# Mutating an antibody against an OmpA family protein

The target was an OmpA family protein from *Bermanella marisrubri*: MSQKEVVSEEFPHAGTSMQEGQSLLAANDDESPKQTFLSAVQFDFDSSELTGKARMKLLAKMADLQKQGVSSVSVFGFTDNVGAEAYNKNLAKDRASTVARFLANGGVQINEVVGKPLCCYLVDNESDQNRHVNRRAEIHLGN

The starting antibody Fv (heavy and light residues marked H: and L:, target residues unprefixed, each chain numbered sequentially) was: VH: EVQLVESGGGLVKPGGSLKLSCTASGFNLENDYMSWVRQTPEKRLEWVAFILVVDDSQYYPDTVKGRFTISRDNAENTLYLQMSSLKSEDTAIYYCARYDFPDYPYWGLGTTLTVSS VL: DIQMTQSPSSLSASLGGRVTITCKASQDIKKQLAWYQHKPGKGPRLLIHYASELQPGIPSRFSGSGSGRDYSFSISNLEPEDVATYYCLQRYSRRSFGAGTKLELK

The two are predicted to dock like this:
Amino acid sequence: MSQKEVVSEEFPHAGTSMQEGQSLLAANDDESPKQTFLSAVQFDFDSSELTGKARMKLLAKMADLQKQGVSSVSVFGFTDNVGAEAYNKNLAKDRASTVARFLANGGVQINEVVGKPLCCYLVDNESDQNRHVNRRAEIHLGN
Amino acid sequence: EVQLVESGGGLVKPGGSLKLSCTASGFNLENDYMSWVRQTPEKRLEWVAFILVVDDSQYYPDTVKGRFTISRDNAENTLYLQMSSLKSEDTAIYYCARYDFPDYPYWGLGTTLTVSS
Amino acid sequence: DIQMTQSPSSLSASLGGRVTITCKASQDIKKQLAWYQHKPGKGPRLLIHYASELQPGIPSRFSGSGSGRDYSFSISNLEPEDVATYYCLQRYSRRSFGAGTKLELK
Repeated sequence: MSQKEVVSEEFPHAGTSMQEGQSLLAANDDESPKQTFLSAVQFDFDSSELTGKARMKLLAKMADLQKQGVSSVSVFGFTDNVGAEAYNKNLAKDRASTVARFLANGGVQINEVVGKPLCCYLVDNESDQNRHVNRRAEIHLGN
Repeated sequence: EVQLVESGGGLVKPGGSLKLSCTASGFNLENDYMSWVRQTPEKRLEWVAFILVVDDSQYYPDTVKGRFTISRDNAENTLYLQMSSLKSEDTAIYYCARYDFPDYPYWGLGTTLTVSS
Repeated sequence: DIQMTQSPSSLSASLGGRVTITCKASQDIKKQLAWYQHKPGKGPRLLIHYASELQPGIPSRFSGSGSGRDYSFSISNLEPEDVATYYCLQRYSRRSFGAGTKLELK
């Protein structure tokens, strides 16, 4: 019986892995990396699953990215202030990975997938409503 | 490339009203996280309004709650701050700011409100 | 509200020197602390977030440290463009700034 180790961070594109040609095409970066916020989606408490609202927002964003000619995006995942650091490290990364997989399946190139647990709060964590705002994944222009 | 230009400041009597504008360029003002921040004559900085995410949630400190309203017009790519019942303590330079991970790196040049008899 | 006590209110230093600015929070803010630079006629500029993490493009002569209630910001090898007012900002509970530190060169 197979013992299975799952690496959920891998995002192979359309059956073709990144080739040396794409590596050459990506050689035009700037020495000062830019991070340009494009959109964000929220998550329910203790969850990295996309809600129906989040899926609809991502579908609309993918259409916009096509029109704008965006070549790649990075996805950052975040948590609120509740829970242990080790647990939130995984949760933040899982949120970013879930969004990145959704976008990649829709044909969007993914540059980075990063978890930022217990960091960078948009609002205070003093209410359930506010913690919901902080439980998010952000989509950024990739370089 | 991201630019924010505030306008609409001026001299207003106590109890008066004024609407500030912040016109954005280099990005579309849609589901962005935007804020208004003011600098008092004593050079202190105070966060006075936030507008966040898809549901247009708005947050205000107690010092301005009920008197200030943040809003936006996506078609004009403009953020607003409607101020009423103005007090002398509201005298400040008002900046709009746009979120980009990890905080608010993009700010306008500011517009000045003076509340005086 | 979380009170941020920033010290000193002003300071003067020589080119090539080093300065340190401190902020003390009225409660533990879990490193939810940023440092901003503000020059007249311009908007504030984010330098450091999460107490010690430098923004892209900010020179490494800027640094931050601290945890709990006590935080420090330092500029080494001072240059003329560093003349500004510097603010700490906590974002753990709402957002509140320190009173600012005006830096001048001798």

Every structure and binding outcome here was predicted by computation, and none was measured.

## 1. H:Y99V and H:D100R

Mutating two CDR-H3 neighbours, H:Y99V and H:D100R, made predicted binding weaker. H:Tyr99 had rested against Phe37 and Leu122 while hydrogen bonding to Arg136 and Glu138, and H:Asp100 had bonded to the Phe37 backbone. The candidate could not be placed reliably on the target, so its contacts were unknown, and neither mutation could be blamed alone.

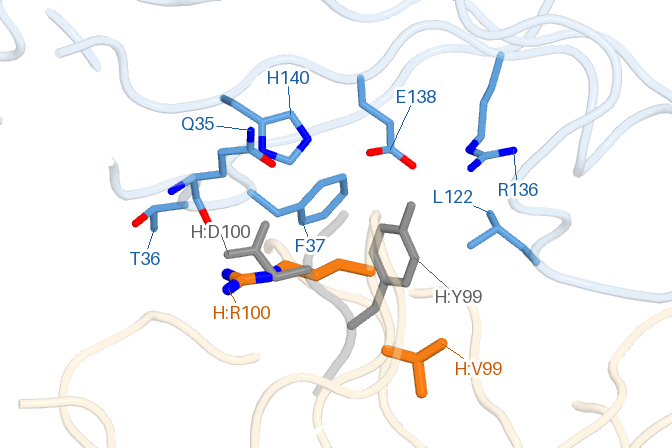
H:Y99V and H:D100R overlaid on the earlier pose near Gln35, Phe37, Leu122 and Glu138, with old side chains gray, new ones orange and target residues blue. Here and below, any dashes link polar atoms that lie close in one sampled model; the text goes by what most predictions agree on, which may be fewer bonds.

## 2. H:Y99K and L:Q32N

Pairing H:Y99K with L:Q32N left predicted binding about the same, so the starting sequence remained the working design. H:Lys99 gave up the ring's packing and formed a salt bridge with Glu138, but sat near the like-charged Arg136. In CDR-L1, L:Asn32 kept the glutamine's hydrogen bond to the Leu118 backbone and added one to the Cys120 backbone. The pose shifted and made new contacts elsewhere, so gains and losses may have cancelled.

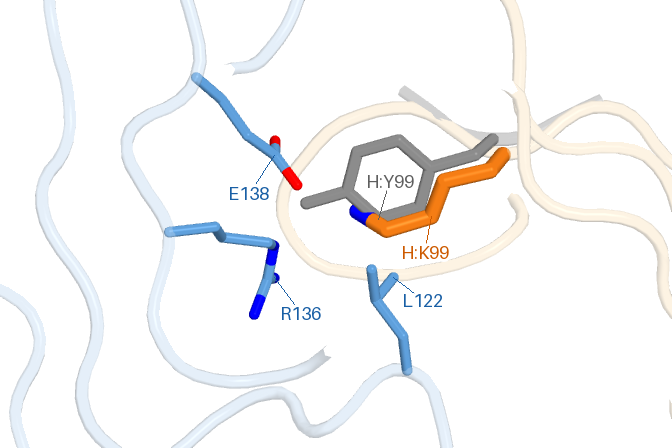
H:Y99K beside Leu122, Arg136 and Glu138, with the old binder overlaid on the new pose.

## 3. H:D32Y and L:Y50N

H:D32Y with L:Y50N produced a large predicted loss. In CDR-H1, H:Asp32 had only grazed Phe37, while L:Tyr50 in CDR-L2 had leaned on Cys119. No dependable complex emerged for this candidate. Added bulk at one site or lost aromatic packing at the other could have been responsible.

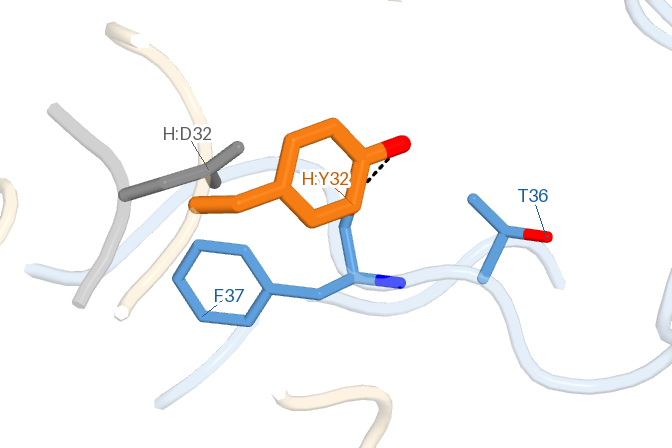
H:D32Y near Thr36 and Phe37.

## 4. H:R98T

The single mutation H:R98T ranked better and entered the working design. This CDR-H3 arginine had made no lasting target contact, whereas threonine hydrogen bonded to Gln35. As the pose adjusted, H:Asp32 also bonded to Gln35 and H:Leu52 met Val133. A small, uncharged side chain probably let the heavy chain settle more comfortably against the loop carrying Gln35.

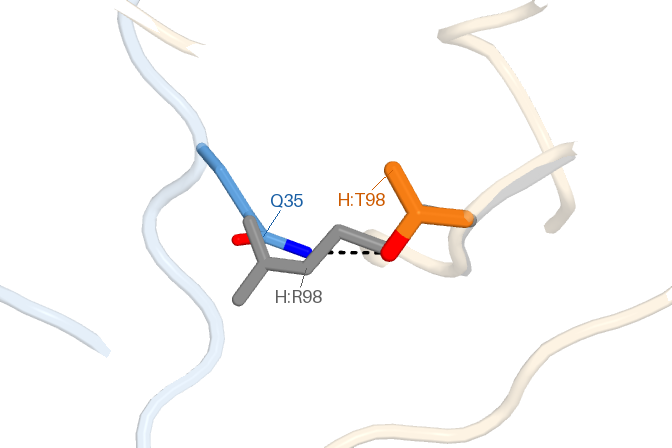
H:R98T beside Gln35, with the old binder superimposed on the new pose.

## 5. H:D32N and H:V54E

Adding H:D32N and H:V54E gave a predicted gain, and both were carried forward. In CDR-H2, H:Val54 had simply rested against Gln42. Glutamate kept that contact, hydrogen bonded to the same residue and formed a salt bridge with Lys57 on a target helix.

H:Asn32 lost the aspartate's bond to Gln35, while a shift in pose brought H:Phe50 against Val123. The glutamate's polar partners offered the likeliest explanation, although the mutations were not tested separately.

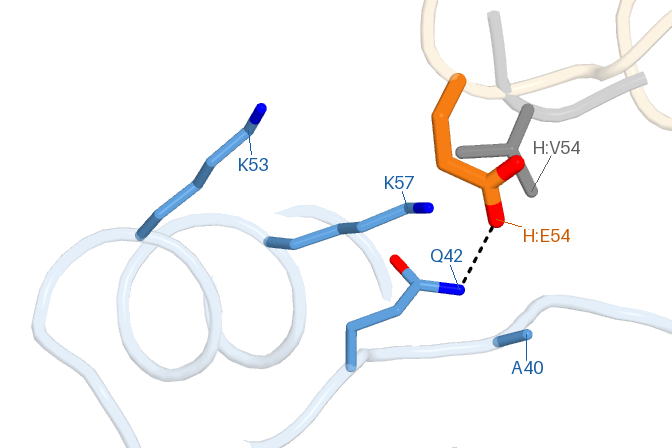
H:V54E among Ala40, Gln42, Lys53 and Lys57.

## 6. H:T98R

With the reversion H:T98R, predicted binding was far weaker. Both threonine and arginine only brushed Gln35 in this comparison, so their direct contacts did not explain the gap. The antibody took up a different pose, suggesting that arginine's length or charge was hard to accommodate in the previous arrangement.

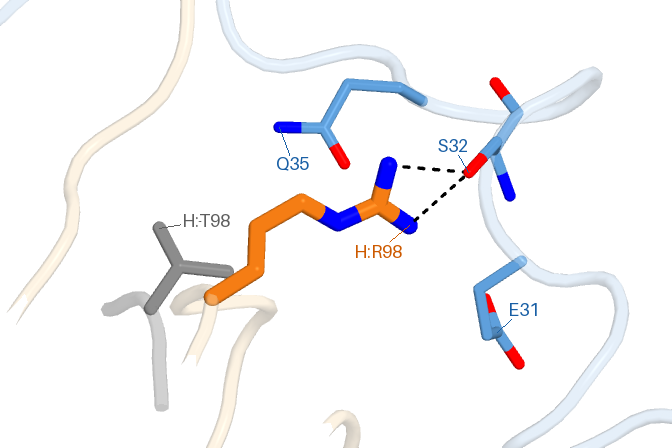
H:T98R near Glu31, Ser32 and Gln35.

## 7. H:F27L and H:Y99M

The candidate carrying H:F27L and H:Y99M ranked far worse. In a changed pose, H:Leu27 in CDR-H1 made fuller contact with Gln35 than phenylalanine had. H:Met99, however, merely skimmed Leu122, losing tyrosine's packing and its hydrogen bonds to Gln35 and Glu138. Methionine offers neither a flat ring nor a hydroxyl, which plausibly mattered, though H:F27L may have contributed.

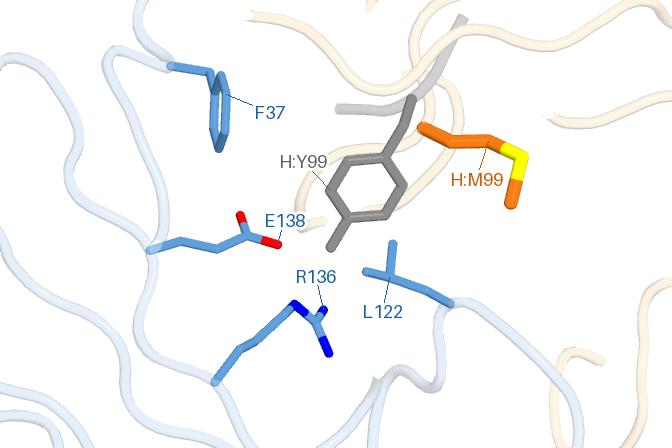
H:Y99M among Phe37, Leu122, Arg136 and Glu138.

## 8. L:E53T

L:E53T, in CDR-L2, was expected to hurt binding. Neither glutamate nor threonine held a consistent contact with the target. The modelled pose changed, but the contacts offered no reason for the loss.

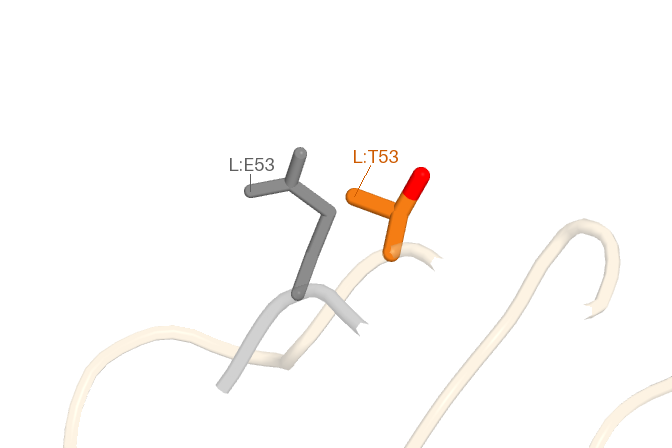
L:E53T, with no target residue close enough to draw.

## 9. H:Y59E

Predicted binding weakened with H:Y59E in CDR-H2. Tyrosine had lain against Val123 and hydrogen bonded to Asn130. Glutamate still touched Val123 but bonded to the Asp124 backbone instead, bringing its negative charge close to that acidic side chain. H:Glu54 also lost its hold on Gln42 as the pose shifted. Repulsion and lost contacts probably outweighed the new bond.

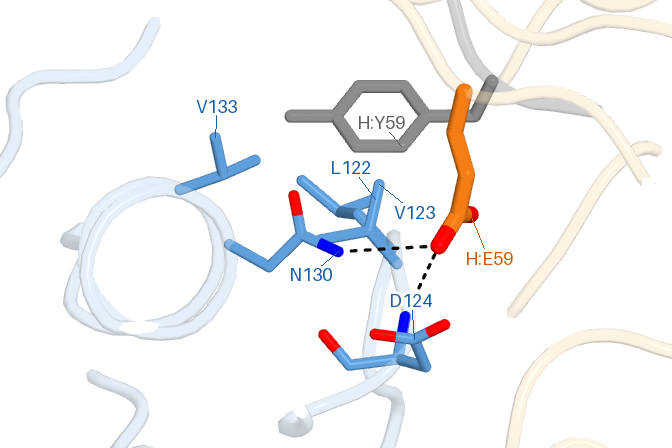
H:Y59E near Val123, Asp124 and Asn130.

## 10. H:D100E

Lengthening a CDR-H3 side chain with H:D100E brought a predicted loss. Aspartate had hydrogen bonded to the backbones of Thr36 and Phe37 and to the side chains of Thr36 and His140. Glutamate, in a different pose, retained the Thr36 bonds but lost those to Phe37 and His140. Since the charge was unchanged, the site seemed to depend on aspartate's shorter reach.

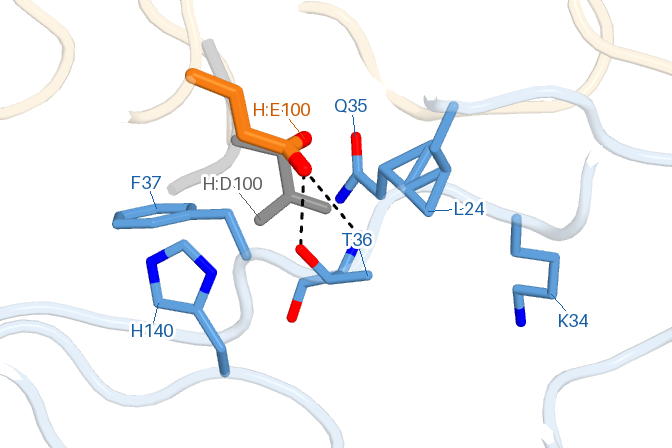
H:D100E beside Gln35, Thr36, Phe37 and His140.

## 11. L:R95E

The CDR-L3 charge reversal L:R95E ranked far worse. Arginine had made only glancing contact with Tyr121 and Leu122, and glutamate found no stable partner. The pose shifted, drawing H:Trp47 onto Val123 and Asp124 while separating H:Leu52 from Val133 and H:Glu54 from Gln42. Local contacts did not account for so large an effect, so the arginine may have helped indirectly by positioning the binding loops.

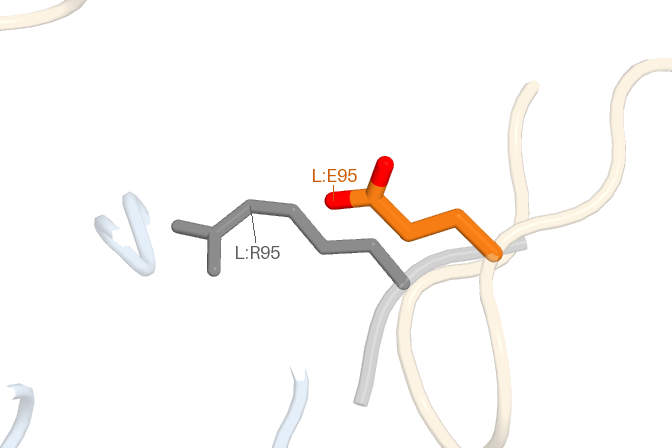
L:R95E, with the old binder overlaid on the new pose and no target residue near enough to show.

## 12. H:Y99R

On its own, H:Y99R made predicted binding weaker. Like the earlier lysine, arginine formed a salt bridge with Glu138, sat near the positive Arg136 and gave up the packing against Phe37 and Leu122. The bridge from H:Glu54 to Lys57 also disappeared. A charge pair apparently could not replace the ring here, and the lysine candidate may have been cushioned by its accompanying L:Q32N.

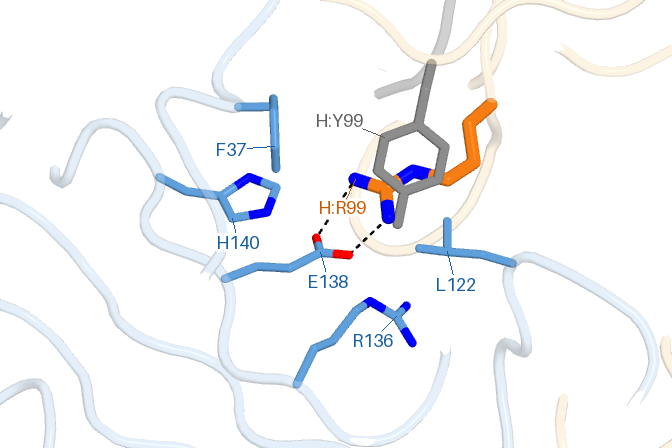
H:Y99R among Phe37, Leu122, Arg136 and Glu138.

## 13. H:N32S and L:R94E

Together, H:N32S and L:R94E ranked about level with the working design, and neither was kept. H:Ser32, like asparagine, touched Gln35 only lightly. In CDR-L3, L:Arg94 had lain against Asp124 and formed a salt bridge with Glu126, whereas glutamate lost both and placed a like charge near Asp124. A new contact between H:Val2 and Pro33 may have compensated, or the arginine may have contributed little.

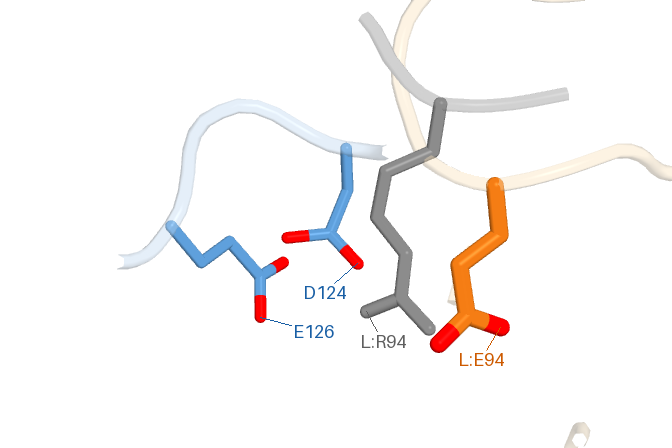
L:R94E near Asp124 and Glu126.

## 14. H:N31Q

H:N31Q was expected to help, and it joined the working design. This CDR-H1 asparagine had scarcely reached Phe37 and Leu38. Glutamine carries the same amide on a longer arm, and in a shifted pose it hydrogen bonded to Lys61 on a target helix. The extra reach was a plausible source of the gain.

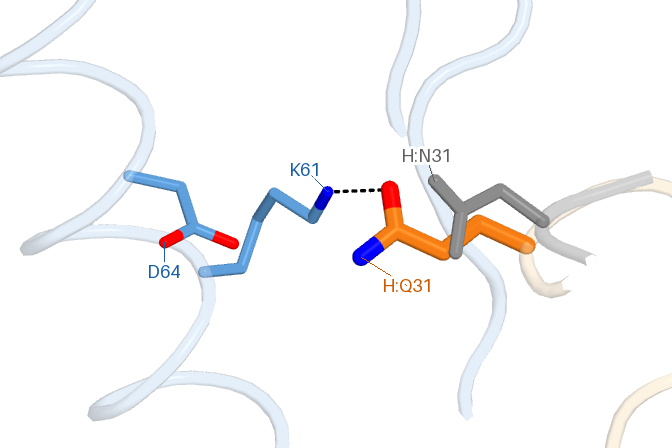
H:N31Q beside Lys61 and Asp64.

## 15. L:Q32N and L:R94A

Predicted binding grew stronger with L:Q32N and L:R94A, and both were adopted. L:Asn32 preserved the hydrogen bonds to the Leu118 and Cys120 backbones, while its packing moved from Cys119 to Tyr121. L:Ala94 gave up arginine's salt bridge, by then with Asp124, and only grazed that residue. The shorter amide may have fitted this target loop better, but the credit belonged to the pair.

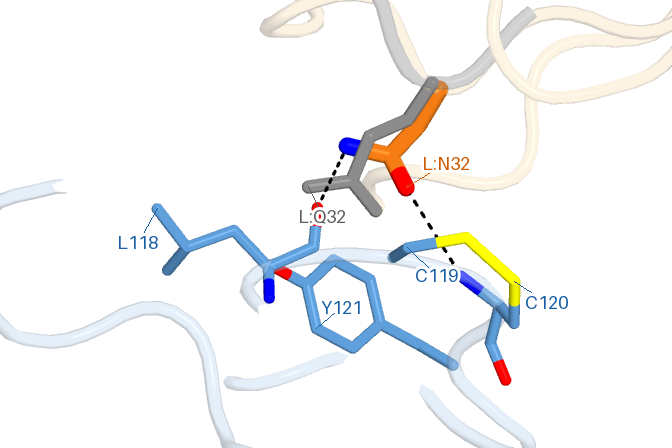
L:Q32N beside Leu118, Cys119, Cys120 and Tyr121, with the old binder placed on the new pose.

## 16. H:T98R

Applied to the updated working design, H:T98R caused a large predicted loss. Threonine's hydrogen bond to Gln35 gave way to a faint contact. H:Val2 and H:Phe27 also came away from Gln35, and H:Tyr59 lost its bond to Asn130, although new contacts formed with Ala40 and Tyr121. Arginine had fared poorly whether or not threonine made its bond, which pointed to arginine's size or charge as the problem.

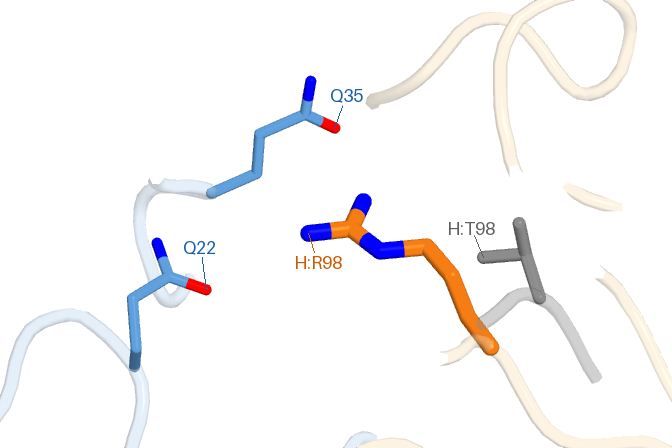
H:T98R near Gln22 and Gln35.

## The final design and what the target wants

Candidate 15 was the best overall, ranking far better than the start with a confidently predicted interface. It carried H:N31Q, H:D32N, H:V54E, H:R98T, L:Q32N and L:R94A.

Its sequence was: VH: EVQLVESGGGLVKPGGSLKLSCTASGFNLEQNYMSWVRQTPEKRLEWVAFILVEDDSQYYPDTVKGRFTISRDNAENTLYLQMSSLKSEDTAIYYCATYDFPDYPYWGLGTTLTVSS VL: DIQMTQSPSSLSASLGGRVTITCKASQDIKKNLAWYQHKPGKGPRLLIHYASELQPGIPSRFSGSGSGRDYSFSISNLEPEDVATYYCLQRYSARSFGAGTKLELK

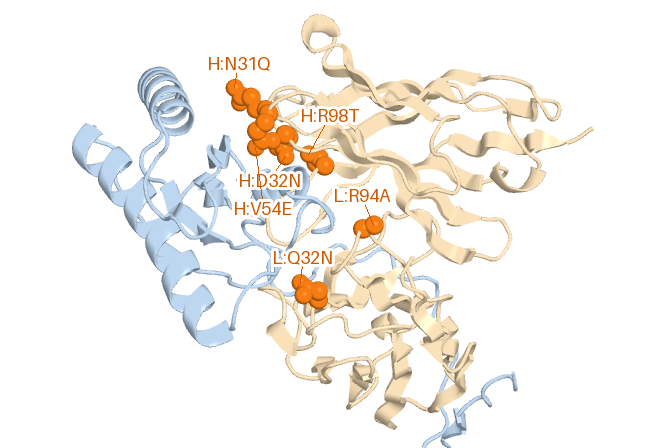
The whole final complex, with the target pale blue, the binder pale orange and side chains that differ from the start as orange spheres.

The predictions favored an interface centred on CDR-H3: small, polar H:Thr98 beside Gln35, aromatic H:Tyr99 spanning Phe37, Leu122 and Glu138, and short, acidic H:Asp100 bonding to Thr36, Phe37 and His140. H:Phe101 covered Phe76 and Phe78 but was never varied.

Around that centre, they favored tyrosine at H:59 against Val123 and Asn130, and glutamine at H:31, although its Lys61 bond did not persist in the final model. An acid at H:54 facing Gln42 and Lys57 and a short amide at L:32 facing the Leu118 and Cys120 backbones also looked useful, each on the evidence of paired mutations. Arginine at L:94 appeared dispensable despite its salt bridges.

The predictions argued against arginine at H:98 or H:99, a longer acid at H:100 and a negative charge at H:59. They also favored keeping L:Glu53, which ended up paired with Lys116, and L:Arg95, since replacing either brought a predicted loss even when it made little or no contact with the target.